# Mutating a minibinder against a Vibrio Hsp90 activator homologue

The target is the Activator of Hsp90 ATPase homologue 1/2-like C-terminal domain-containing protein from Vibrio.

Target sequence, possibly a single domain: MSAQRGYAALKLQREFRTDGKTLFEAWTQSTMLSRWFGPQEHDVLTASINAVQGGQYKIVLRSPEGGEISHFGEYVVVDPHVHLVFTWVLANQDCGGCADQDTSTLVTLRFEQLDSKLTRLTLLHEKLPDQKAYERHKFGWSSSLDSLEDILQSISQ

Starting binder: GRIVFRSVRELLLYLYYEFMAEATHRYEDFLRAHGRTRAARREFYAISRAEYERVKARVLERLRAAQ

Computed backbone of the complex, before any changes:
């Protein structure tokens, strides 16, 4: 009974073999983010990230079917290495950012360093309007976080 | 209502995400059976992609036949 104004919030929790600073920077530095962001078989074409309160971001992905998908929004909370909150505008009908959507959602990331080389990420995605949006984002985030794990393993040697 | 697509690419991208969203339920079952390893995850995505490509081929054939 979690959704009083719509569909239930999406929550994912993963542990990464890295420190909190490195994991936080993977989300906030465009050069790092460009190496992992997006579901499997998507490529980051551009990433513009200004990770400060009120700053904006835009990430453009090449999709498997050759289109482009844009994700964009604004940072609400930027607490280095601990807490990141940003808005996330839903793509309408997968037109790759060519359609302006009224639906803005909210993503909250919490970084909990459990050990010098182990950090827990909790991702909470709220205001998703229906089951379709929930399932699509559960897939997208799960796949993206798998890629993040792979990249972090490769640099950790 | 009815969903309207501006191009075949839009239709295929919609189908891709519908297919992959549904595959999410099978993802956790697959990893439970095979382990949460890099190899198992890659295998799951390869299998799911192959299934999607078969659906895509059927959709494209129907569109071609309707022209």
């Amino acid at each position: 009974m979690s959704a009083q104004r719509g569909y239930a919030a999406l929550k994912l929790q993963r542990e990464f073999r890295t420190d909190g600073k490195t994991l936080f920077e993977a989300w906030t530095q465009s050069t790092m983010l460009s190496r992992w962001f997006g579901p499997q078989e998507h490529d980051v074409l551009t990433a513009s990230i200004n990770a400060v309160q009120g700053g904006q971001y835009k990430i453009v992905l090449r999709s498997p079917e050759g289109g482009e998908i844009s994700h964009f929004g604004e940072y609400v909370v930027v607490d280095p290495h601990v807490h990141l909150v940003f808005t996330w505008v839903l793509a309408n009908q997968d037109c790759g950012g060519c359609a302006d959507q009224d639906t803005s959602t909210l993503v909250t990331l919490r970084f909990e360093q459990l050990d010098s080389k182990l950090t827990r990420l909790t991702l909470l995605h709220e205001k998703l309007p229906d089951q379709k949006a929930y399932e699509r984002h559960k897939f997208g985030w799960s796949s993206s976080l798998d890629s993040l794990e792979d990249i972090l393993q490769s640099i950790s040697q | 209502g009815r969903i309207v697509f501006r191009s075949v690419r839009e239709l295929l991208l919609y189908l891709y995400y519908e297919f992959m969203a549904e595959a999410t339920h099978r993802y956790e079952d697959f990893l439970r059976a095979h382990g949460r390893t890099r190899a198992a995850r890659r295998e799951f995505y390869a299998i799911s992609r192959a299934e999607y490509e078969r659906v895509k081929a059927r959709v494209l054939e129907r569109l071609r036949a309707a022209q």

All structures and outcomes here are model predictions, and none has been tested in the lab.

## Helix 2 and the N-terminal loop

The first mutation is Arg38→Gly, in the binder's second helix, where the arginine lies against target Asp150 and forms a salt bridge with it. Predicted binding is preserved in this mutant. Gly38 makes no lasting contact with the target, and binder Leu13 loses touch with target Glu65. This salt bridge appears dispensable, but with nothing gained, the starting design remains the baseline.

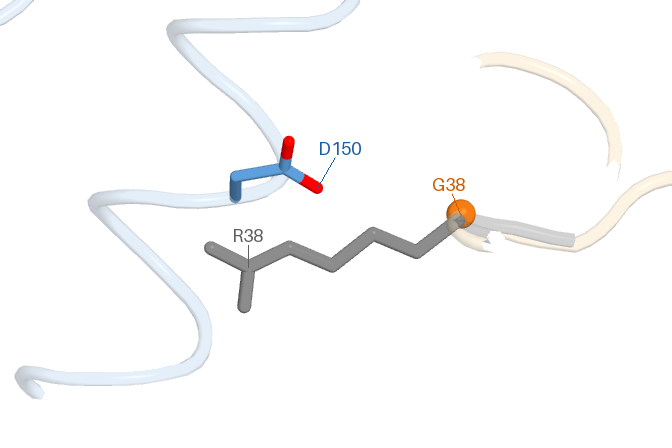
Arg38→Gly beside target Asp150, with the old side chain in gray, the new one in orange and target residues in blue. Throughout, dashed lines are the polar contacts of just the one model drawn; a bond that most other predictions lack is treated as absent in the text.

Arg41→Glu reverses the charge of a binder residue that rests on target Asp146 and pairs with both Asp146 and Asp150. With this mutation, the modelled association seems to deteriorate sharply. The mutant cannot be placed reliably on the target, so there are no new contacts to read. Repulsion between the glutamate and those aspartates is a reasonable guess.

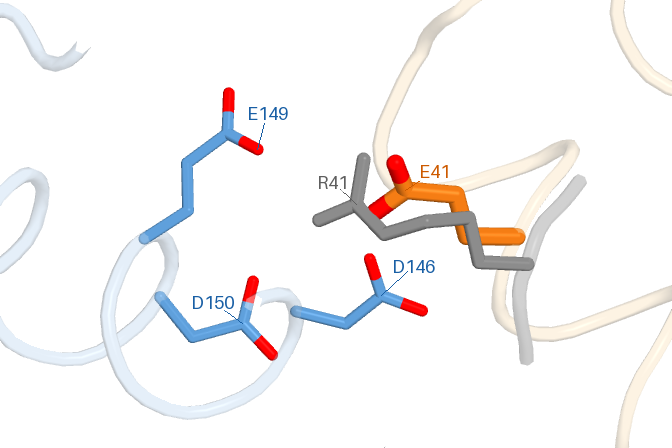
Arg41→Glu with target Asp146, Glu149 and Asp150.

Ile3→Val trims a residue in the binder's N-terminal loop that only grazes target Lys132. The variant shows essentially unchanged predicted binding and is not kept. Val3 has no stable partner, and binder Ala21 comes away from target Arg136. The isoleucine probably had little to contribute.

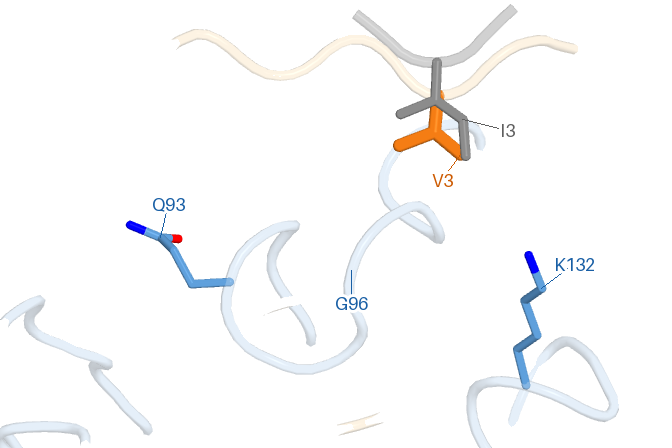
Ile3→Val with target Gln93, Gly96 and Lys132.

Back on helix 2, Lys56→His replaces a lysine that forms a salt bridge with target Glu65. The prediction is that this may make the binder less potent than the baseline. No trustworthy bound structure emerges, which leaves the reason tentative. Histidine is shorter and mostly uncharged at neutral pH, so it would likely be a poor partner for the glutamate.

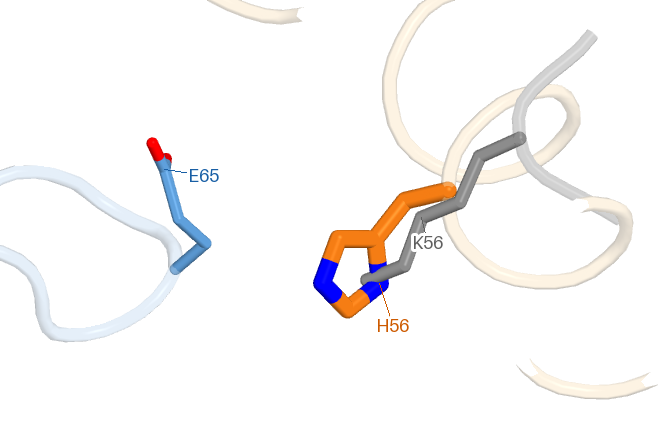
Lys56→His with target Glu65.

Arg41→Asn puts a neutral amide in place of the arginine that bridges to target Asp146 and Asp150. Computed binding is diminished in this mutant. Asn41 still touches Asp146 and hydrogen-bonds to it, but the salt bridges are gone. A neutral residue hurts and an acidic one hurts far more, which suggests that positive charge matters here.

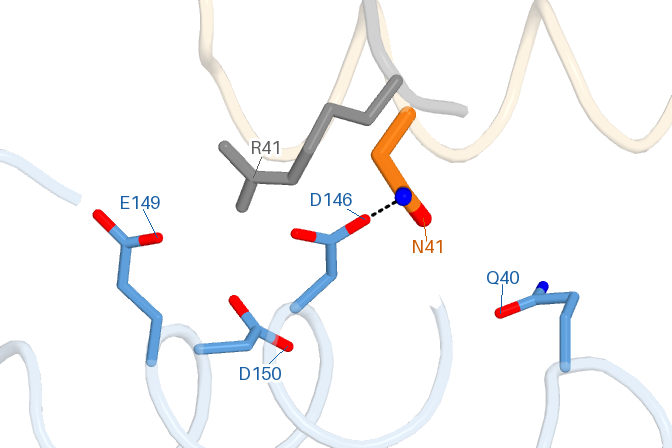
Arg41→Asn with target Gln40, Asp146, Glu149 and Asp150.

## Helix 1 and the loop leading into it

Glu18→Asp shortens a binder side chain that lies along target Lys132 and forms salt bridges with Lys132 and Arg136. With this change, the predicted association seems to improve, and the mutant becomes the baseline. Asp18 keeps the bridge to Lys132, while binder Tyr16 gains contact with target Phe139. The shorter acid may let the helix settle more favorably while retaining its charge, though the contacts at position 18 alone do not explain the gain.

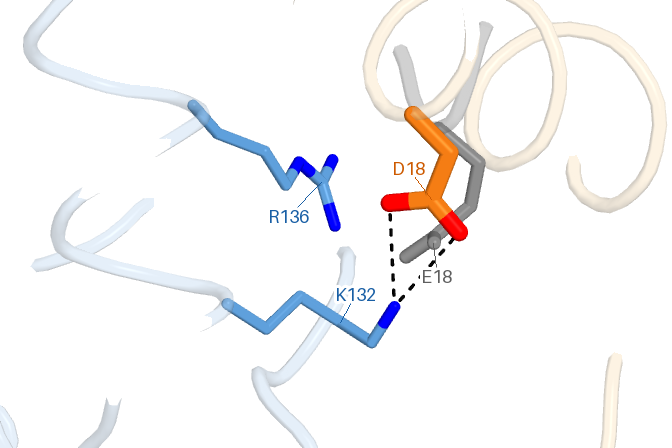
Glu18→Asp with target Lys132 and Arg136.

Leu13→Asp swaps a hydrophobic residue for an acid. In the current baseline, the leucine sits against target Ser63 and Ile69. The variant shows improved predicted binding and is carried forward along with Asp18. Asp13 hydrogen-bonds to Ser63. Elsewhere, binder Thr24 gains contact with target Phe139, and binder Tyr16 loses its hydrogen bond to target Glu41. The serine hydroxyl is probably better served by a hydrogen-bond acceptor than by a greasy neighbor.

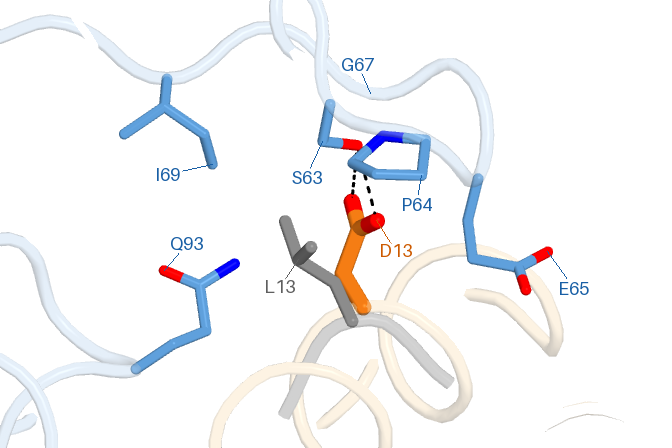
Leu13→Asp with target Ser63, Glu65, Ile69 and nearby residues.

Ile3→Arg puts a long, charged side chain at a loop position that now has no regular contact with the target. This is expected to leave the binder about as potent as the baseline, so Ile3 stays. Arg3 does form hydrogen bonds to the backbone of target Asn92 and Cys95. Their benefit may be offset by the cost of ordering a flexible side chain and stripping away its water.

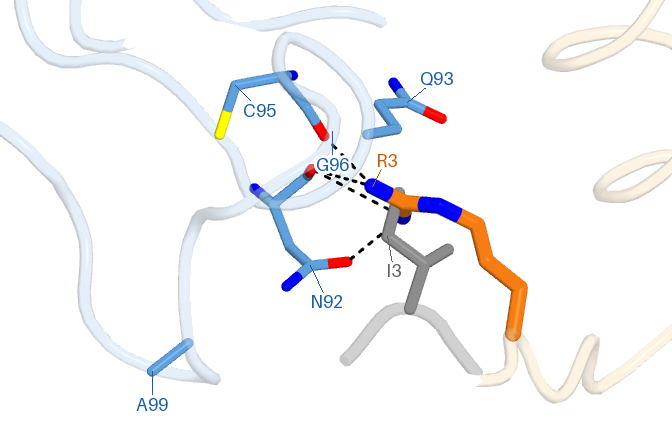
Ile3→Arg with target Asn92, Gln93, Cys95, Gly96 and Ala99.

Arg9→Thr shortens a residue early in helix 1 that lies across target Glu65, Gly66 and Gly67. Modelled binding is preserved, and the baseline is unchanged. Thr9 only brushes the same residues, so close packing from this position seems to add little.

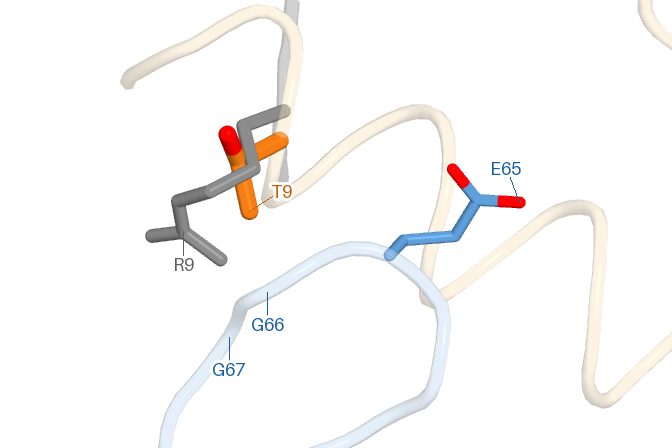
Arg9→Thr with target Glu65, Gly66 and Gly67.

Tyr17→Phe removes the hydroxyl from a binder tyrosine that hydrogen-bonds to target His42 and nestles among His42, Ile69, Arg136 and Phe139. With this mutation, the computed association seems to weaken. Phe17 still touches His42, Arg136 and Phe139, and it trades Ile69 for target Pro39 and Gln93. Among other shifts, binder Thr24 leaves Phe139. Since the ring stays well surrounded, the missing hydrogen bond is the likeliest cause.

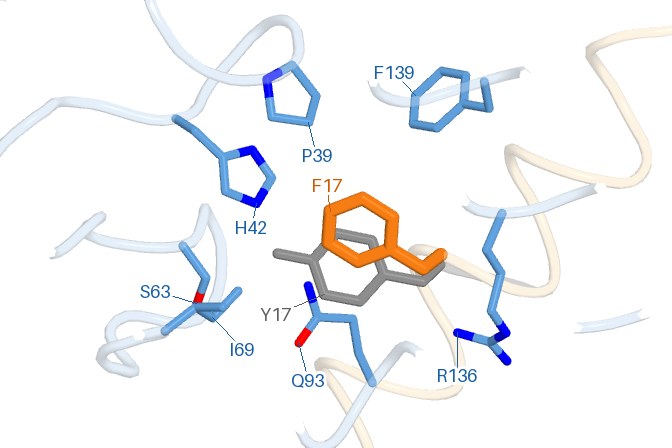
Tyr17→Phe with target His42, Arg136, Phe139 and surrounding residues.

Gly1→Leu adds a hydrophobic side chain at the binder's N-terminus, which makes only glancing contact with target Gly97 and Ala99. The variant shows no real change in predicted binding and is set aside. Leu1 finds no consistent partner, presumably because this end of the chain lies at the fringe of the interface.

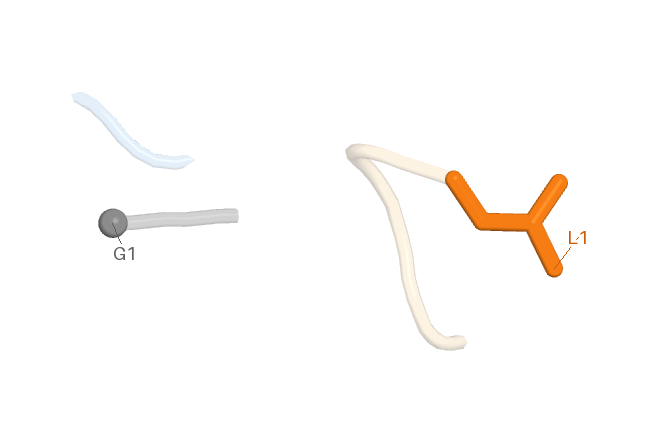
Gly1→Leu, with the old binder laid onto the new pose and no target residue near enough to draw.

Asp13→Tyr replaces the aspartate that hydrogen-bonds to target Ser63 with a bulky aromatic. By the prediction, this may render the binder less potent than the baseline. Tyr13 leans on target Ile69 and Gln93 and makes no bond to the serine. Neighboring binder Tyr14 also loses its packing against target Lys132 and a backbone hydrogen bond with Arg136. Both leucine and tyrosine trail aspartate, which points to a preference for a small polar partner for Ser63.

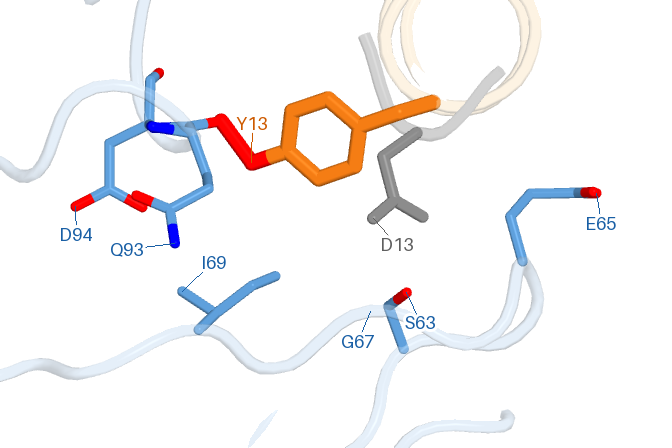
Asp13→Tyr with target Ser63, Ile69, Gln93 and their neighbors.

## Around target Phe139 and Glu65

Thr24→Phe enlarges a residue late in helix 1 that touches target Phe139. Predicted binding is greatly enhanced, and this mutant becomes the baseline, with Asp13 and Asp18 retained. Phe24 sits against Phe139 and also reaches target Ser142. The ring probably buries more of this nonpolar surface than threonine can. The gain comes even though binder Arg41 now lies near the similarly charged target Arg14.

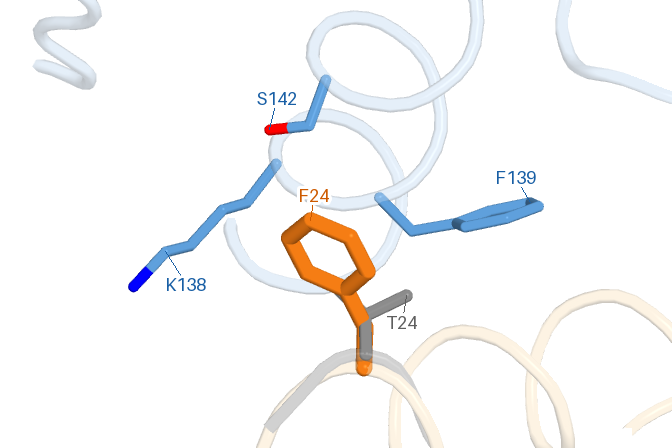
Thr24→Phe with target Lys138, Phe139 and Ser142.

Tyr45→Arg changes a helix 2 residue that rests against target Gln40 and Ser143 and hydrogen-bonds to Ser143 and Asp146. With arginine here, the modelled association seems to deteriorate. Arg45 touches and hydrogen-bonds to Gln40 but engages neither Ser143 nor Asp146, and binder Tyr17 slips off target Phe139. A nearby acid does not guarantee a salt bridge, and the rigid tyrosine likely positions its polar group better.

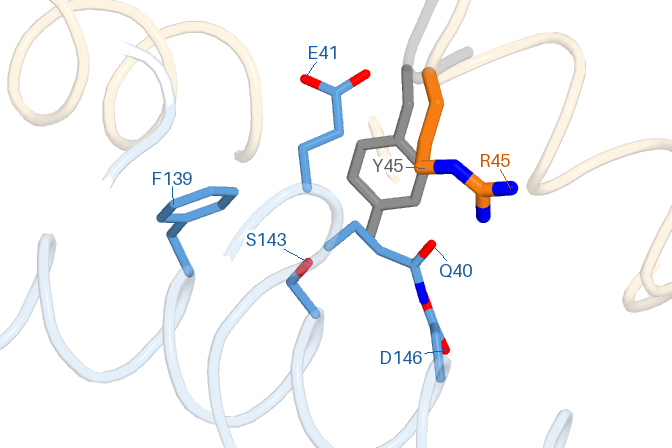
Tyr45→Arg with target Gln40, Glu41, Phe139, Ser143 and Asp146.

Met20→Tyr puts an aromatic ring where the binder's methionine meets target Phe139. The variant shows about the same computed binding, so Met20 stays. Tyr20 keeps the Phe139 contact, with some reshuffling around it. For example, binder Tyr16 regains its hydrogen bond to target Glu41, while binder Tyr14 no longer lies against target Lys132. Either side chain appears to cover this part of Phe139 adequately.

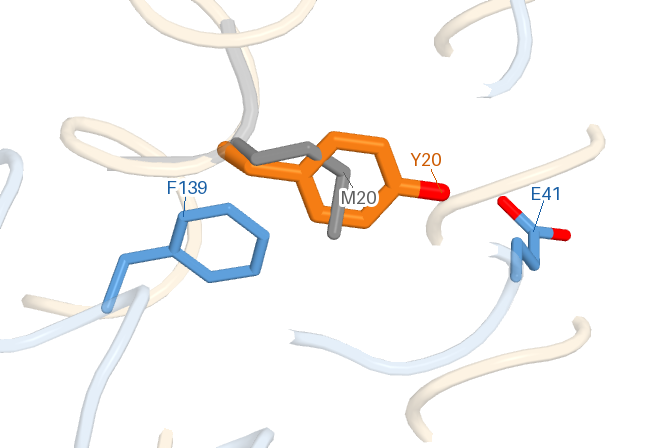
Met20→Tyr with target Glu41 and Phe139.

Phe24→Asp exchanges the ring lying on target Phe139 and Ser142 for a small acid. This is predicted to make the binder far less potent than the baseline. Asp24 forms a salt bridge with target Lys138 and still touches Phe139, but no longer reaches Ser142. Binder Tyr17 loses contact with Phe139 as binder Tyr45 gains it, and binder Arg41 loses a bridge to target Glu149. The new ion pair probably cannot repay the cost of replacing hydrophobic cover with a charge.

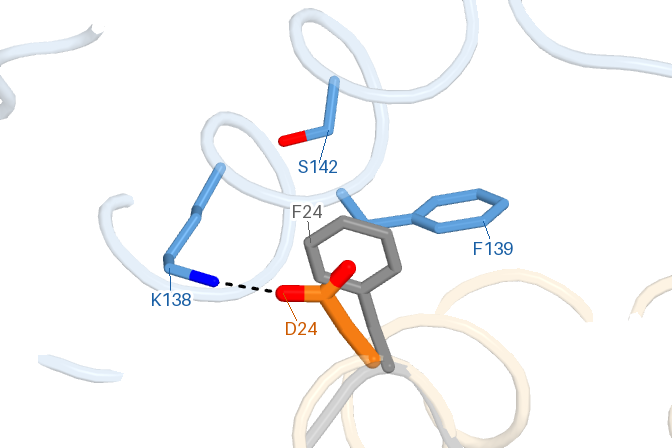
Phe24→Asp with target Lys138, Phe139 and Ser142.

Leu12→Tyr enlarges a helix 1 residue that sits against target Glu65. Predicted binding is diminished in this mutant. Tyr12 touches the same glutamate, and binder Arg9 gains a hydrogen bond to that residue's backbone, so the contacts do not account for the loss.

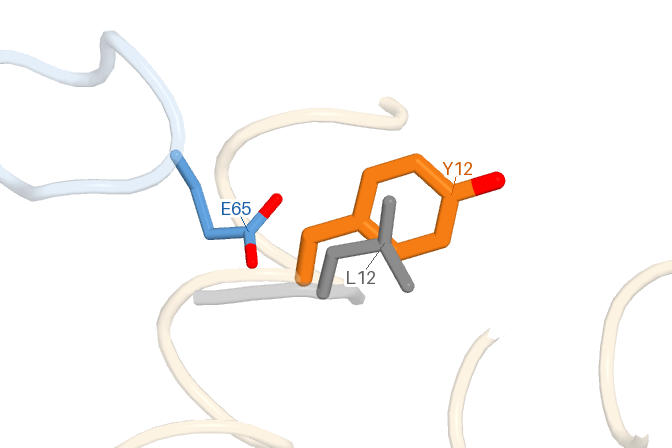
Leu12→Tyr with target Glu65.

## The interface as a whole

The best design is Leu13→Asp/Glu18→Asp/Thr24→Phe. It is predicted to bind far better than the starting design, and its interface is modelled with confidence.

Final sequence: GRIVFRSVRELLDYLYYDFMAEAFHRYEDFLRAHGRTRAARREFYAISRAEYERVKARVLERLRAAQ

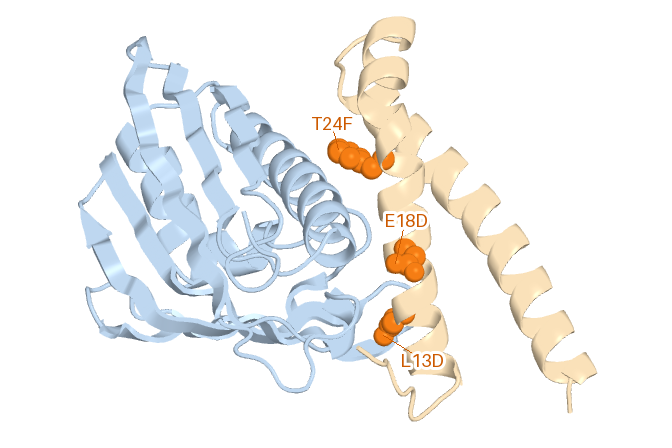
The final complex, with the target in pale blue, the binder in pale orange and the side chains of Leu13→Asp/Glu18→Asp/Thr24→Phe as orange spheres.

On binder helix 1, the predictions favor hydrophobic cover for target Phe139, with phenylalanine at position 24 and either methionine or tyrosine at 20. They also favor well-placed polar groups: Tyr17 with its hydroxyl toward target His42, Asp13 toward target Ser63, and a short acid at 18, which in the final model pairs with target Lys132 and Arg136.

On helix 2, they favor arginine at 41 facing target Asp146, Glu149 and Asp150, tyrosine at 45 for target Ser143 and Asp146, and lysine at 56 for target Glu65. Binder positions 1, 3, 9 and 38 tolerate the substitutions tried but gain nothing from them.

Above all, the predictions argue against an acid at binder position 24 or 41. They also disfavor tyrosine at 12 or 13, phenylalanine at 17, arginine at 45, and giving up the positive charge at 41 or 56.